Designing a minibinder against proline dehydrogenase

The target was proline dehydrogenase from Streptomycetaceae.

Target sequence: MDWGTLVGTGLGALLGIGSTLAVDGARSRRDKEVRDEQLRRQVYGEYLIALSRTRSELRDIAHNIHDSPEDRARQVRDRVRENGAYELRHQLQLCAPTEVLALVDRVHAALRDFRDQVLNGATSQDETYRAKRASYEAAARDLREAMRRDLGVAPGD

Starting binder sequence: SSEDDEIIEEIEKMMEALRNLYNAISDVRSDVKELLKKVGGVELKLAVIALDKLFEAHFDFYVDVYILLLKVKREAERRRRRERGEDD

Predicted complex (target, then binder):
Amino acid sequence: MDWGTLVGTGLGALLGIGSTLAVDGARSRRDKEVRDEQLRRQVYGEYLIALSRTRSELRDIAHNIHDSPEDRARQVRDRVRENGAYELRHQLQLCAPTEVLALVDRVHAALRDFRDQVLNGATSQDETYRAKRASYEAAARDLREAMRRDLGVAPGD
Amino acid sequence: SSEDDEIIEEIEKMMEALRNLYNAISDVRSDVKELLKKVGGVELKLAVIALDKLFEAHFDFYVDVYILLLKVKREAERRRRRERGEDD
């Protein structure tokens, strides 16, 4: 075996291995990108639903003016815990980009403010309640728009 | 009686102090999260999740103490009403 044959065989093997690894690497990256986008889309949708449900349940608790302060406090605690927004927030921490996570933080700050108004007995007759509810709704809208941008959703034609 | 009035007033001060403590804890949570964002990494994302779960549990504790204080306040108010209405 001469030196030229060894070089030719070695170059052929390196090119073959390199081409196979490059194709597999590109396919693996594309498949991961598709899976990652599908996961984010699912979590974004579920989270937006959970935020809407939380708003509705806090408004329902506030409308129920005959409840004792103790019963109201229990309902606020239990409904916020059961709506899933906090659990889905943790999933977002693992899969969402920085811009989306910053808006999630703002939504949760506004949620705490709105929740605290309801906990303390505020109703839709109170200006502070309406302001905190509106801030929560505005933060949720801003988050939805950032999620749409992240997913590349174009405005309708 | 003046003793029941003092008890009710003290419970109201404790409820205000409890609210102030809860708000201070919420501020600490925000500060820790901002610090953690500067460091980054997968382990720090898991630490943020664990920290958030800890502070979610603080709300449950706050509500439990708040309900207890409301019950004690209501009992003191009942006693005050009986003393004013039943002592005559």

All structures and binding outcomes described here were computed, and none was measured.

The first variant put alanine in place of Val48, a residue on the binder's second helix that rested against the target's Gln93. With this substitution, the modelled complex seemed more loosely bound, and the starting design remained the incumbent. The variant could not be placed reliably on the target. Alanine lacks valine's branched side chain, so it may have been too small to reach Gln93.

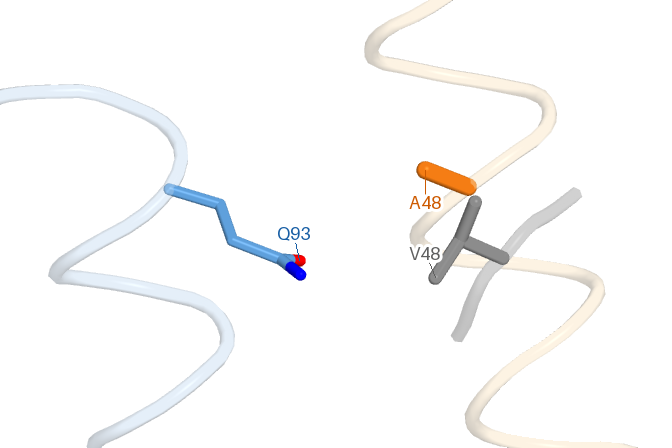
Alanine in place of Val48 near the target's Gln93, with the old side chain in gray, the new one in orange and the target in blue. The close-ups each come from a single predicted structure, whose polar contacts are dashed; the text follows the consensus of the predictions, so the two can differ.

The next variant combined lysine in place of Glu12, aspartate in place of Phe59 and histidine in place of Leu70. Glu12, on the first helix, had no lasting contact with the target. On the second helix, Phe59 lay against the target's Arg77, Arg115 and Leu119, and Leu70 against its Pro69 and Glu70. In sum, the prediction was a large improvement, and all three substitutions were carried forward.

Asp59 formed a salt bridge with the target's Arg115, His70 kept the leucine's partners, and Lys12 stayed out of contact. Elsewhere, the binder's Tyr66 gained a hydrogen bond to the backbone of the target's Leu119, and the binder's Lys71 backbone gained one to the target's Glu70, while the binder's Tyr22 lost its bond to Arg115. An acid plausibly suited this arginine-rich patch better than a phenyl ring, though Asp59 was never tested alone.

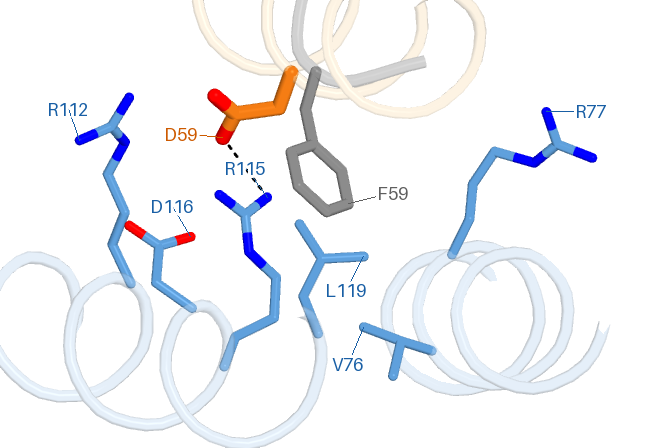
Aspartate in place of Phe59, among the target's Arg77, Arg112, Arg115 and Leu119.

The new incumbent then received tryptophan in place of Arg29, tyrosine in place of Asp52 and glutamine in place of Ile67. Arg29, on the first helix, now paired with the target's Asp105, close to its similarly charged Arg89. On the second helix, Asp52 paired with that same Arg89, and Ile67 touched the target's Glu70, Ala73 and Arg74. Predicted engagement of the target waned sharply. No dependable binding geometry emerged, but giving up both salt bridges was a possible cause.

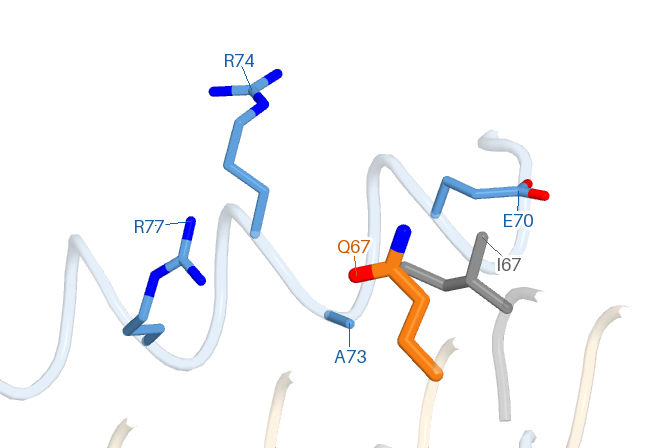
Glutamine in place of Ile67, beside the target's Glu70, Ala73, Arg74 and Arg77.

Another variant had isoleucine in place of Arg29, leucine in place of Ile49 and phenylalanine in place of Ile67. Arg29 and Ile67 had the partners just described, and Ile49, on the second helix, nestled against the target's His90, Gln93 and Leu94. Owing to these substitutions, the computed complex weakened greatly, and its arrangement was uncertain. The lost charge or a poor fit of the reshaped hydrophobic side chains could have been responsible.

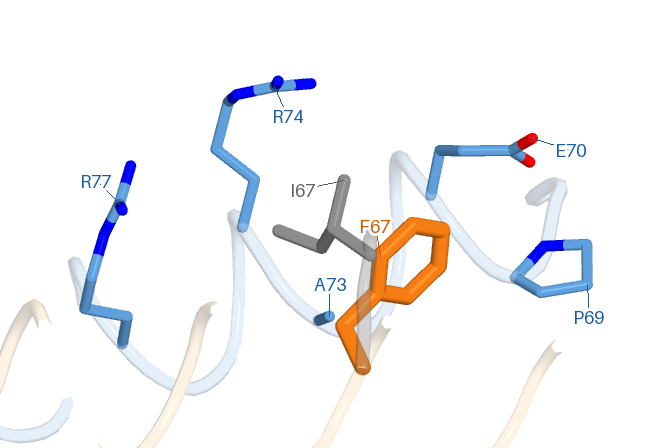
Phenylalanine in place of Ile67, with the target's Pro69, Glu70, Ala73, Arg74 and Arg77.

Next came leucine in place of Arg29 alone, again changing a partner of the target's Asp105. With leucine there, the predicted complex seemed far more loosely bound. Leu29 found no stable contact, and the binder's Asp59 no longer pressed against the target's Arg115, although the binder's Tyr22 regained its hydrogen bond there. The binder's Lys33 and Glu34 also sat near like charges, the target's Arg89 and Asp105 respectively. This suggested that Arg29's salt bridge outweighed any repulsion from Arg89.

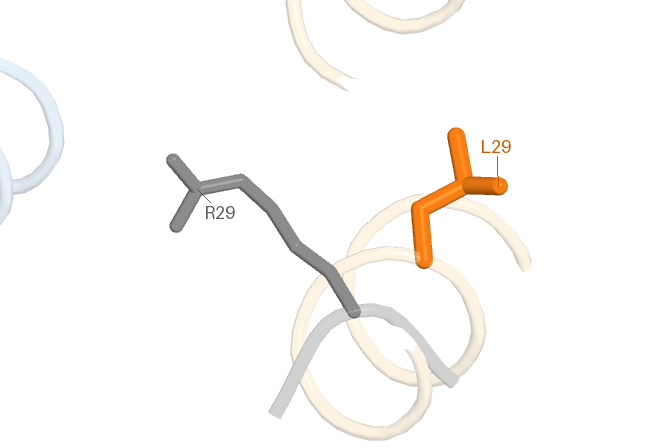
Leucine in place of Arg29, with the old binder laid onto the new pose and no target residue near enough to draw.

Histidine in place of Val48 was then joined by methionine in place of both His70 and Arg74. Val48 touched the target's Gln93, His70 met its Pro69 and Glu70, and the binder's Arg74, farther along the second helix, formed a salt bridge with that glutamate. The computed verdict was a large setback. With no trustworthy structure, the cause stayed open, though methionine could not have replaced the arginine's charge.

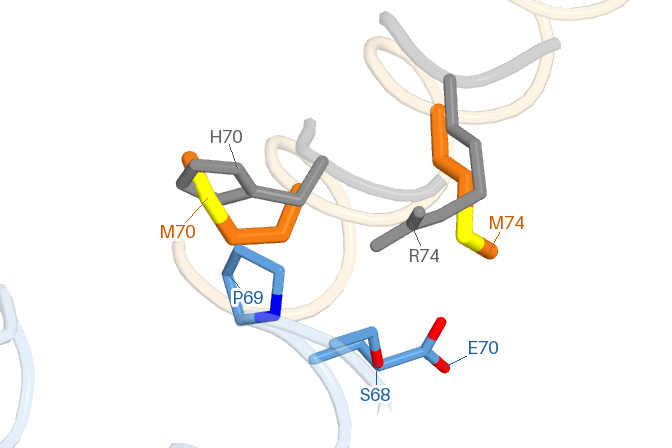
Methionine in place of both His70 and Arg74 of the binder, near the target's Ser68, Pro69 and Glu70.

A single substitution put tyrosine in place of Lys45, a second-helix residue that only grazed the target's Gln93 and Leu94. Modelled engagement of the target fell steeply. Tyr45 settled against Gln93, but the binder's Val48 lost that contact and its Ile49 lost touch with Leu94. The bulky ring may have gained its place at its neighbours' expense.

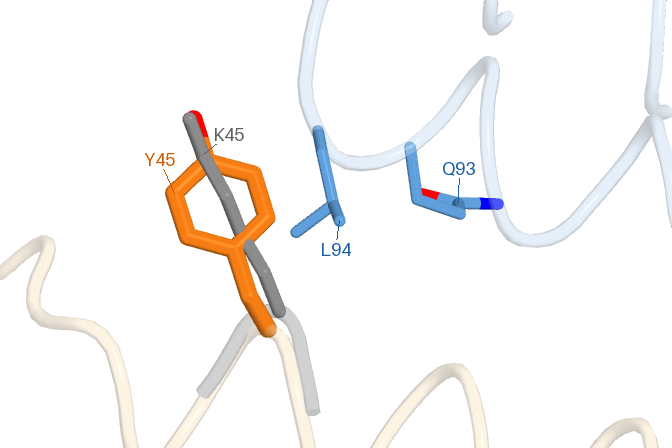
Tyrosine in place of Lys45, beside the target's Gln93 and Leu94.

Glutamate in place of Lys71 reversed a charge on the second helix. The lysine lay against the target's Glu70, hydrogen-bonded to it through the backbone, and sat near the target's positive Arg74. Owing to the reversal, the complex was predicted to weaken greatly, and no clear binding position was found. Repulsion from Glu70 probably cost more than any attraction to Arg74 returned.

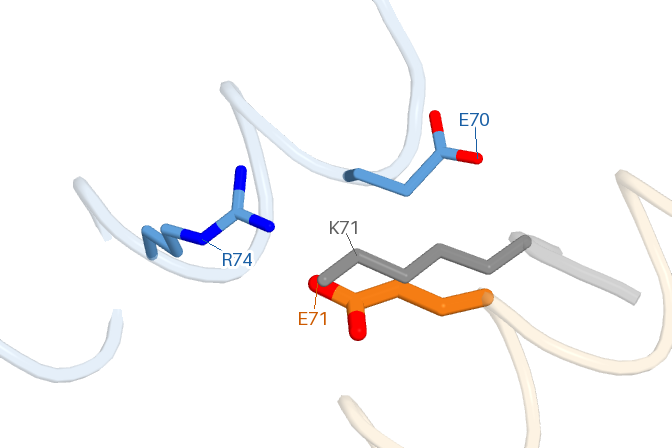
Glutamate in place of Lys71, laid onto the earlier design's pose beside the target's Glu70 and Arg74.

The following variant had arginine in place of Lys33, another first-helix partner of the target's Asp105. With arginine, the modelled complex seemed more loosely bound. Arg33 kept the salt bridge and added a hydrogen bond to the target's Gln93, but the binder's Asp59 lost its close packing with the target's Arg115. The larger side chain may have nudged the binder, trading a local gain for a distant loss.

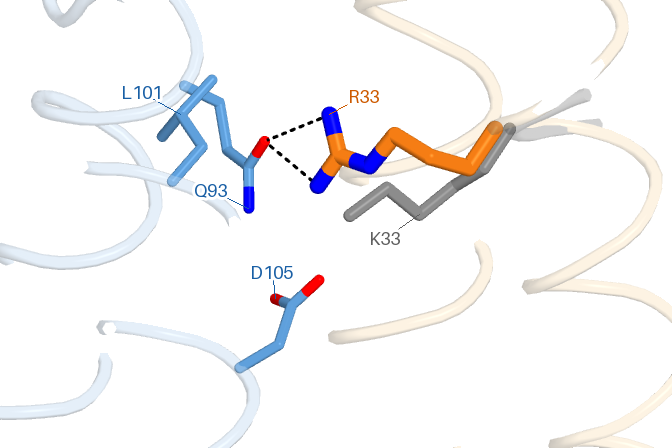
Arginine in place of Lys33, with the target's Gln93, Leu101 and Asp105.

Tryptophan in place of Tyr22, histidine in place of Lys33 and threonine in place of Tyr66 came together. On the first helix, Tyr22 leaned on the target's Arg112 and Lys33 paired with its Asp105. On the second, Tyr66 touched the target's Ala73 and Leu119 and bonded to the latter's backbone. Overall, this was a predicted setback.

Trp22 kept the Arg112 contact, His33 hardly reached Asp105, and Thr66 retained only the packing with Leu119. The binder's His70 took over the backbone hydrogen bond, but its Asp59, Val63 and Ile67 each lost some packing. The missing salt bridge and the smaller side chain at position 66 may both have contributed.

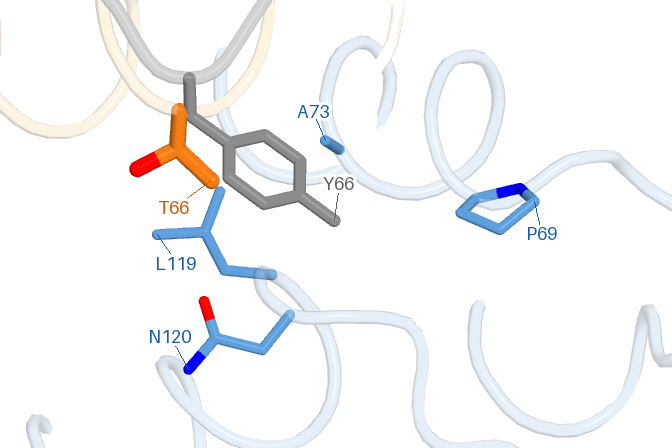
Threonine in place of Tyr66, near the target's Pro69, Ala73, Leu119 and Asn120.

The next variant carried leucine in place of Asp52, valine in place of Phe61 and leucine in place of Tyr66, all on the second helix. Asp52 paired with the target's Arg89, Phe61 had no regular partner on the target, and Tyr66 met the target's Ala73 and Leu119. Computed engagement dropped a long way, leaving the binder's placement unresolved. Leucines could supply neither the salt bridge nor tyrosine's side-chain hydrogen bonding, which may explain the decline.

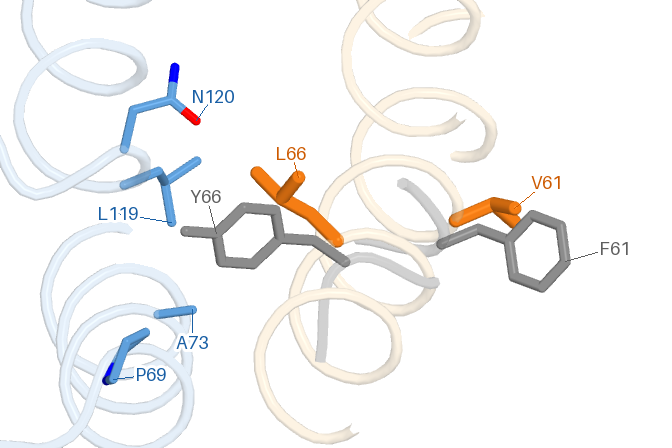
Leucine in place of Tyr66 and valine in place of Phe61, with the target's Pro69, Ala73, Leu119 and Asn120.

Glutamate in place of Asp52 lengthened the acid facing the target's Arg89 by one methylene group. Owing to this substitution alone, the predicted complex weakened severely. There was no reliable structure to show why, but since the charge was unchanged, side-chain length or geometry apparently mattered here.

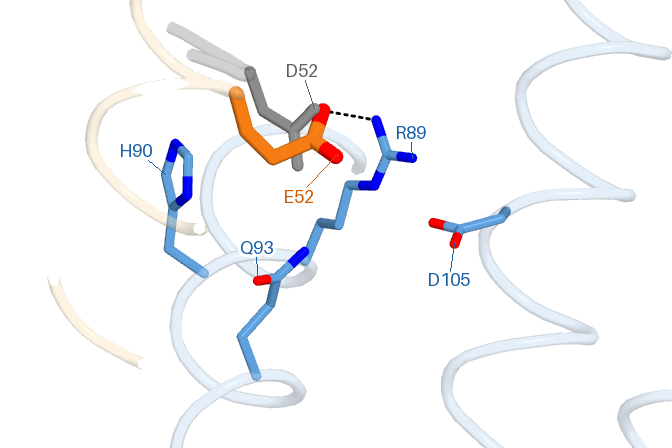
Glutamate in place of Asp52, among the target's Arg89, His90, Gln93 and Asp105.

On the first helix, phenylalanine in place of Tyr22 was combined with isoleucine in place of Arg29 and arginine in place of Lys33. The tyrosine touched the target's Arg112, and both basic residues paired with its Asp105. With these substitutions, the modelled complex seemed much more loosely bound.

Phe22 stayed against Arg112, while Ile29 had no lasting partner. Arg33 held Asp105 and reached the target's Gln93 and Leu101, but also approached its positive Arg89. The binder's Lys37 and Asp52 gained packing as its Asp59 and Ile67 lost some. The result was consistent with the earlier single substitutions at positions 29 and 33.

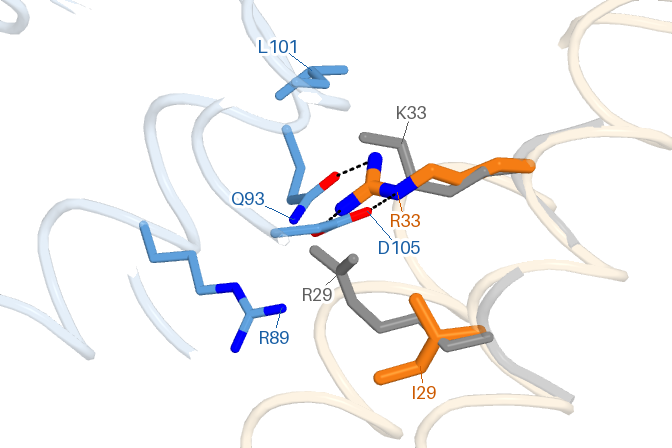
Arginine in place of Lys33 and isoleucine in place of Arg29, with the old binder laid onto the new pose near the target's Arg89, Gln93, Leu101 and Asp105.

Serine in place of Glu56 shortened a second-helix residue that lay along the target's Tyr86 and hydrogen-bonded to its His90. The prediction amounted to a major setback. Ser56 held neither contact, presumably because it was too short. The binder's Asp59 picked up a hydrogen bond to Tyr86 and its Asp52 packed against the target's Arg89, apparently without making up the loss.

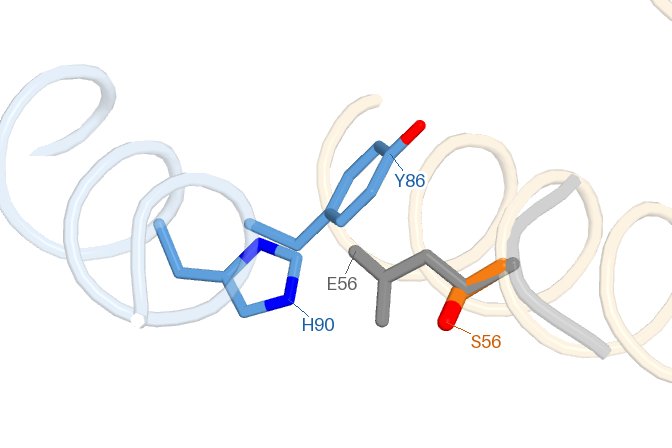
Serine in place of Glu56, beside the target's Tyr86 and His90.

Another combination put lysine in place of Arg29, threonine in place of Lys45 and phenylalanine in place of His70. Arg29 paired with the target's Asp105, Lys45 brushed its Gln93 and Leu94, and His70 rested on its Pro69 and Glu70. Engagement of the target was predicted to wane greatly.

Each new residue kept its predecessor's contacts, so those did not explain the result. Elsewhere, the binder's Asp52 and Asp59 gained hydrogen bonds, but Asp59 lost packing with the target's Arg115, and the binder's Tyr66 lost both the target's Ala73 and the bond to its Leu119 backbone. These indirect losses may have mattered.

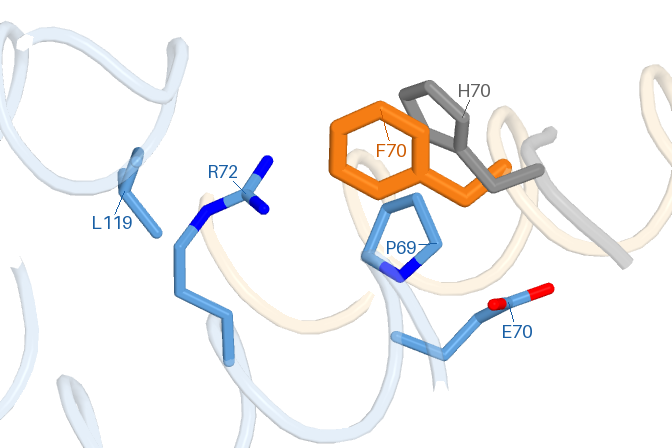
Phenylalanine in place of His70, with the target's Pro69, Glu70, Arg72 and Leu119.

Glutamate in place of Leu36 changed a first-helix residue that just skimmed the target's Gln93. Owing to this substitution, the computed complex strengthened, and the variant became the incumbent. Glu36 made no persistent contact with the target, so direct contacts did not explain the gain. A charged side chain may have suited the edge of the interface better than a hydrophobic one, or complemented the site's many arginines from a distance.

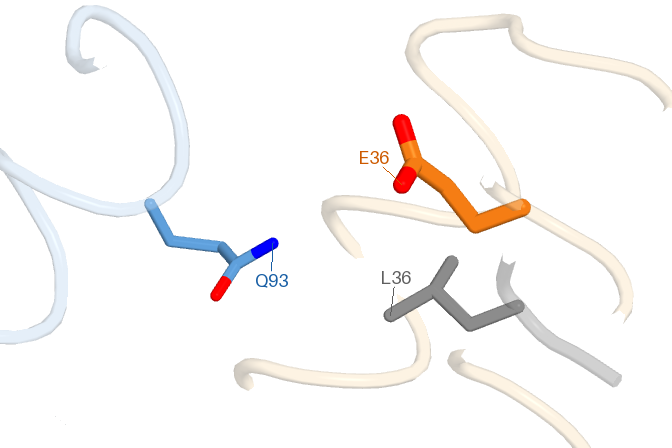
Glutamate in place of Leu36, near the target's Gln93.

That incumbent received asparagine in place of Ile49, tyrosine in place of Asp52 and tryptophan in place of Asp60. Ile49 sat against the target's His90, Gln93 and Leu94, while the second-helix aspartates paired with its Arg89 and Arg81 respectively. With these substitutions, the predicted complex seemed far more loosely bound.

The binder shifted on the target. Trp60 spread across the target's Val76, Arg77, Val80, Arg81, Tyr86 and Arg115, and the binder's Tyr22 gained hydrogen bonds. However, Asn49 and Tyr52 had no stable partners, and the binder's Arg29 and Val48 lost theirs. One well-packed ring apparently could not repay the lost salt bridges and packing.

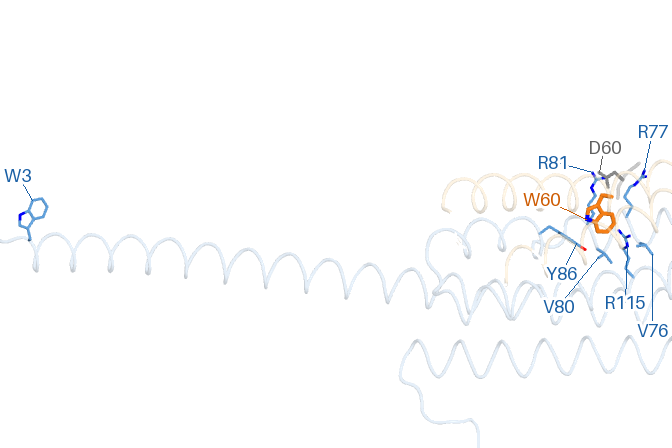
Tryptophan in place of Asp60, among the target's Val76, Arg77, Val80, Arg81, Tyr86 and Arg115.

Tyrosine in place of Ile49 was tried with valine in place of His70 and aspartate in place of Lys71. Ile49 touched the target's His90, Gln93 and Leu94, His70 met its Pro69 and Glu70, and Lys71 also lay against Glu70. The modelled outcome was a heavy setback, with no convincing arrangement of the complex. An acid at position 71 may again have repelled Glu70, although the other substitutions could also have hurt.

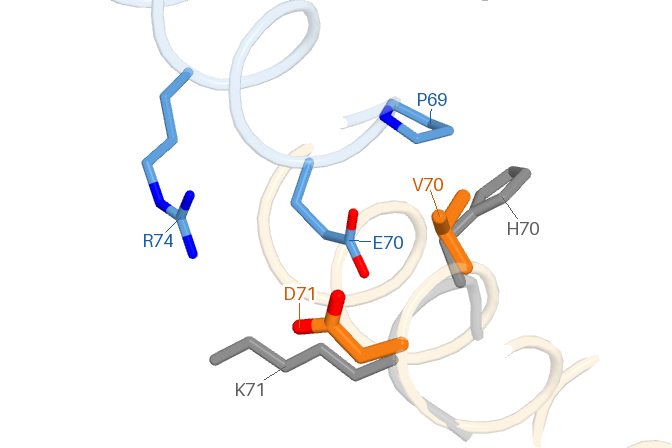
Aspartate in place of Lys71 and valine in place of His70, laid onto the earlier design's pose near the target's Pro69, Glu70 and Arg74.

The best design overall carried lysine in place of Glu12, glutamate in place of Leu36, aspartate in place of Phe59 and histidine in place of Leu70. It was predicted to bind far better than the starting design, and its interface was modelled with confidence.

Final binder sequence: SSEDDEIIEEIKKMMEALRNLYNAISDVRSDVKELEKKVGGVELKLAVIALDKLFEAHDDFYVDVYILLHKVKREAERRRRRERGEDD

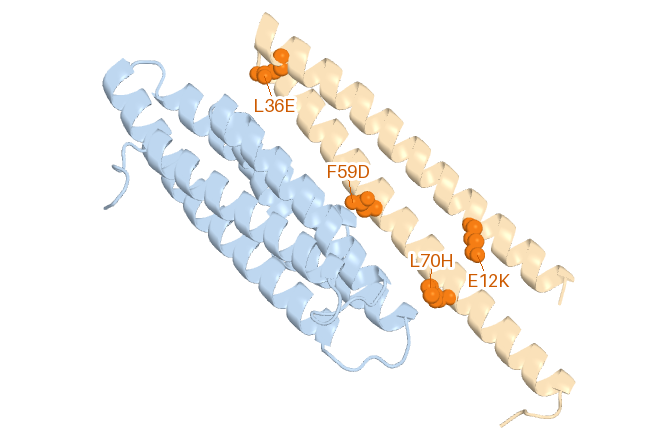
The whole final complex, with the target in pale blue, the binder in pale orange and the side chains that differ from the start as orange spheres.

For this target, the predictions favored a row of acids along the binder's second helix. In the best design, Asp52 met the target's Arg89, Asp59 its Arg112 and Arg115, Asp60 its Arg81 and Asp64 its Arg77, while Glu56 reached its Tyr86 and His90. Length appeared to matter alongside charge, with aspartate preferred to glutamate at position 52. Where the target was acidic, the predictions favored basic binder residues: Arg29 and Lys33 opposite the target's Asp105, and Lys71 and Arg74 opposite its Glu70.

Among these charges, the binder's branched hydrophobic Val48, Ile49, Val63 and Ile67 supplied packing, along with the rings of its Tyr22, Tyr66 and His70, though only Val48 was tested alone. At the margin, glutamate was preferred to leucine at binder position 36. The predictions argued against shrinking the binder's Val48 or Glu56, making position 29 hydrophobic, placing a bulky ring at 45 or an acid at 71, and trading established salt bridges for large aromatic side chains.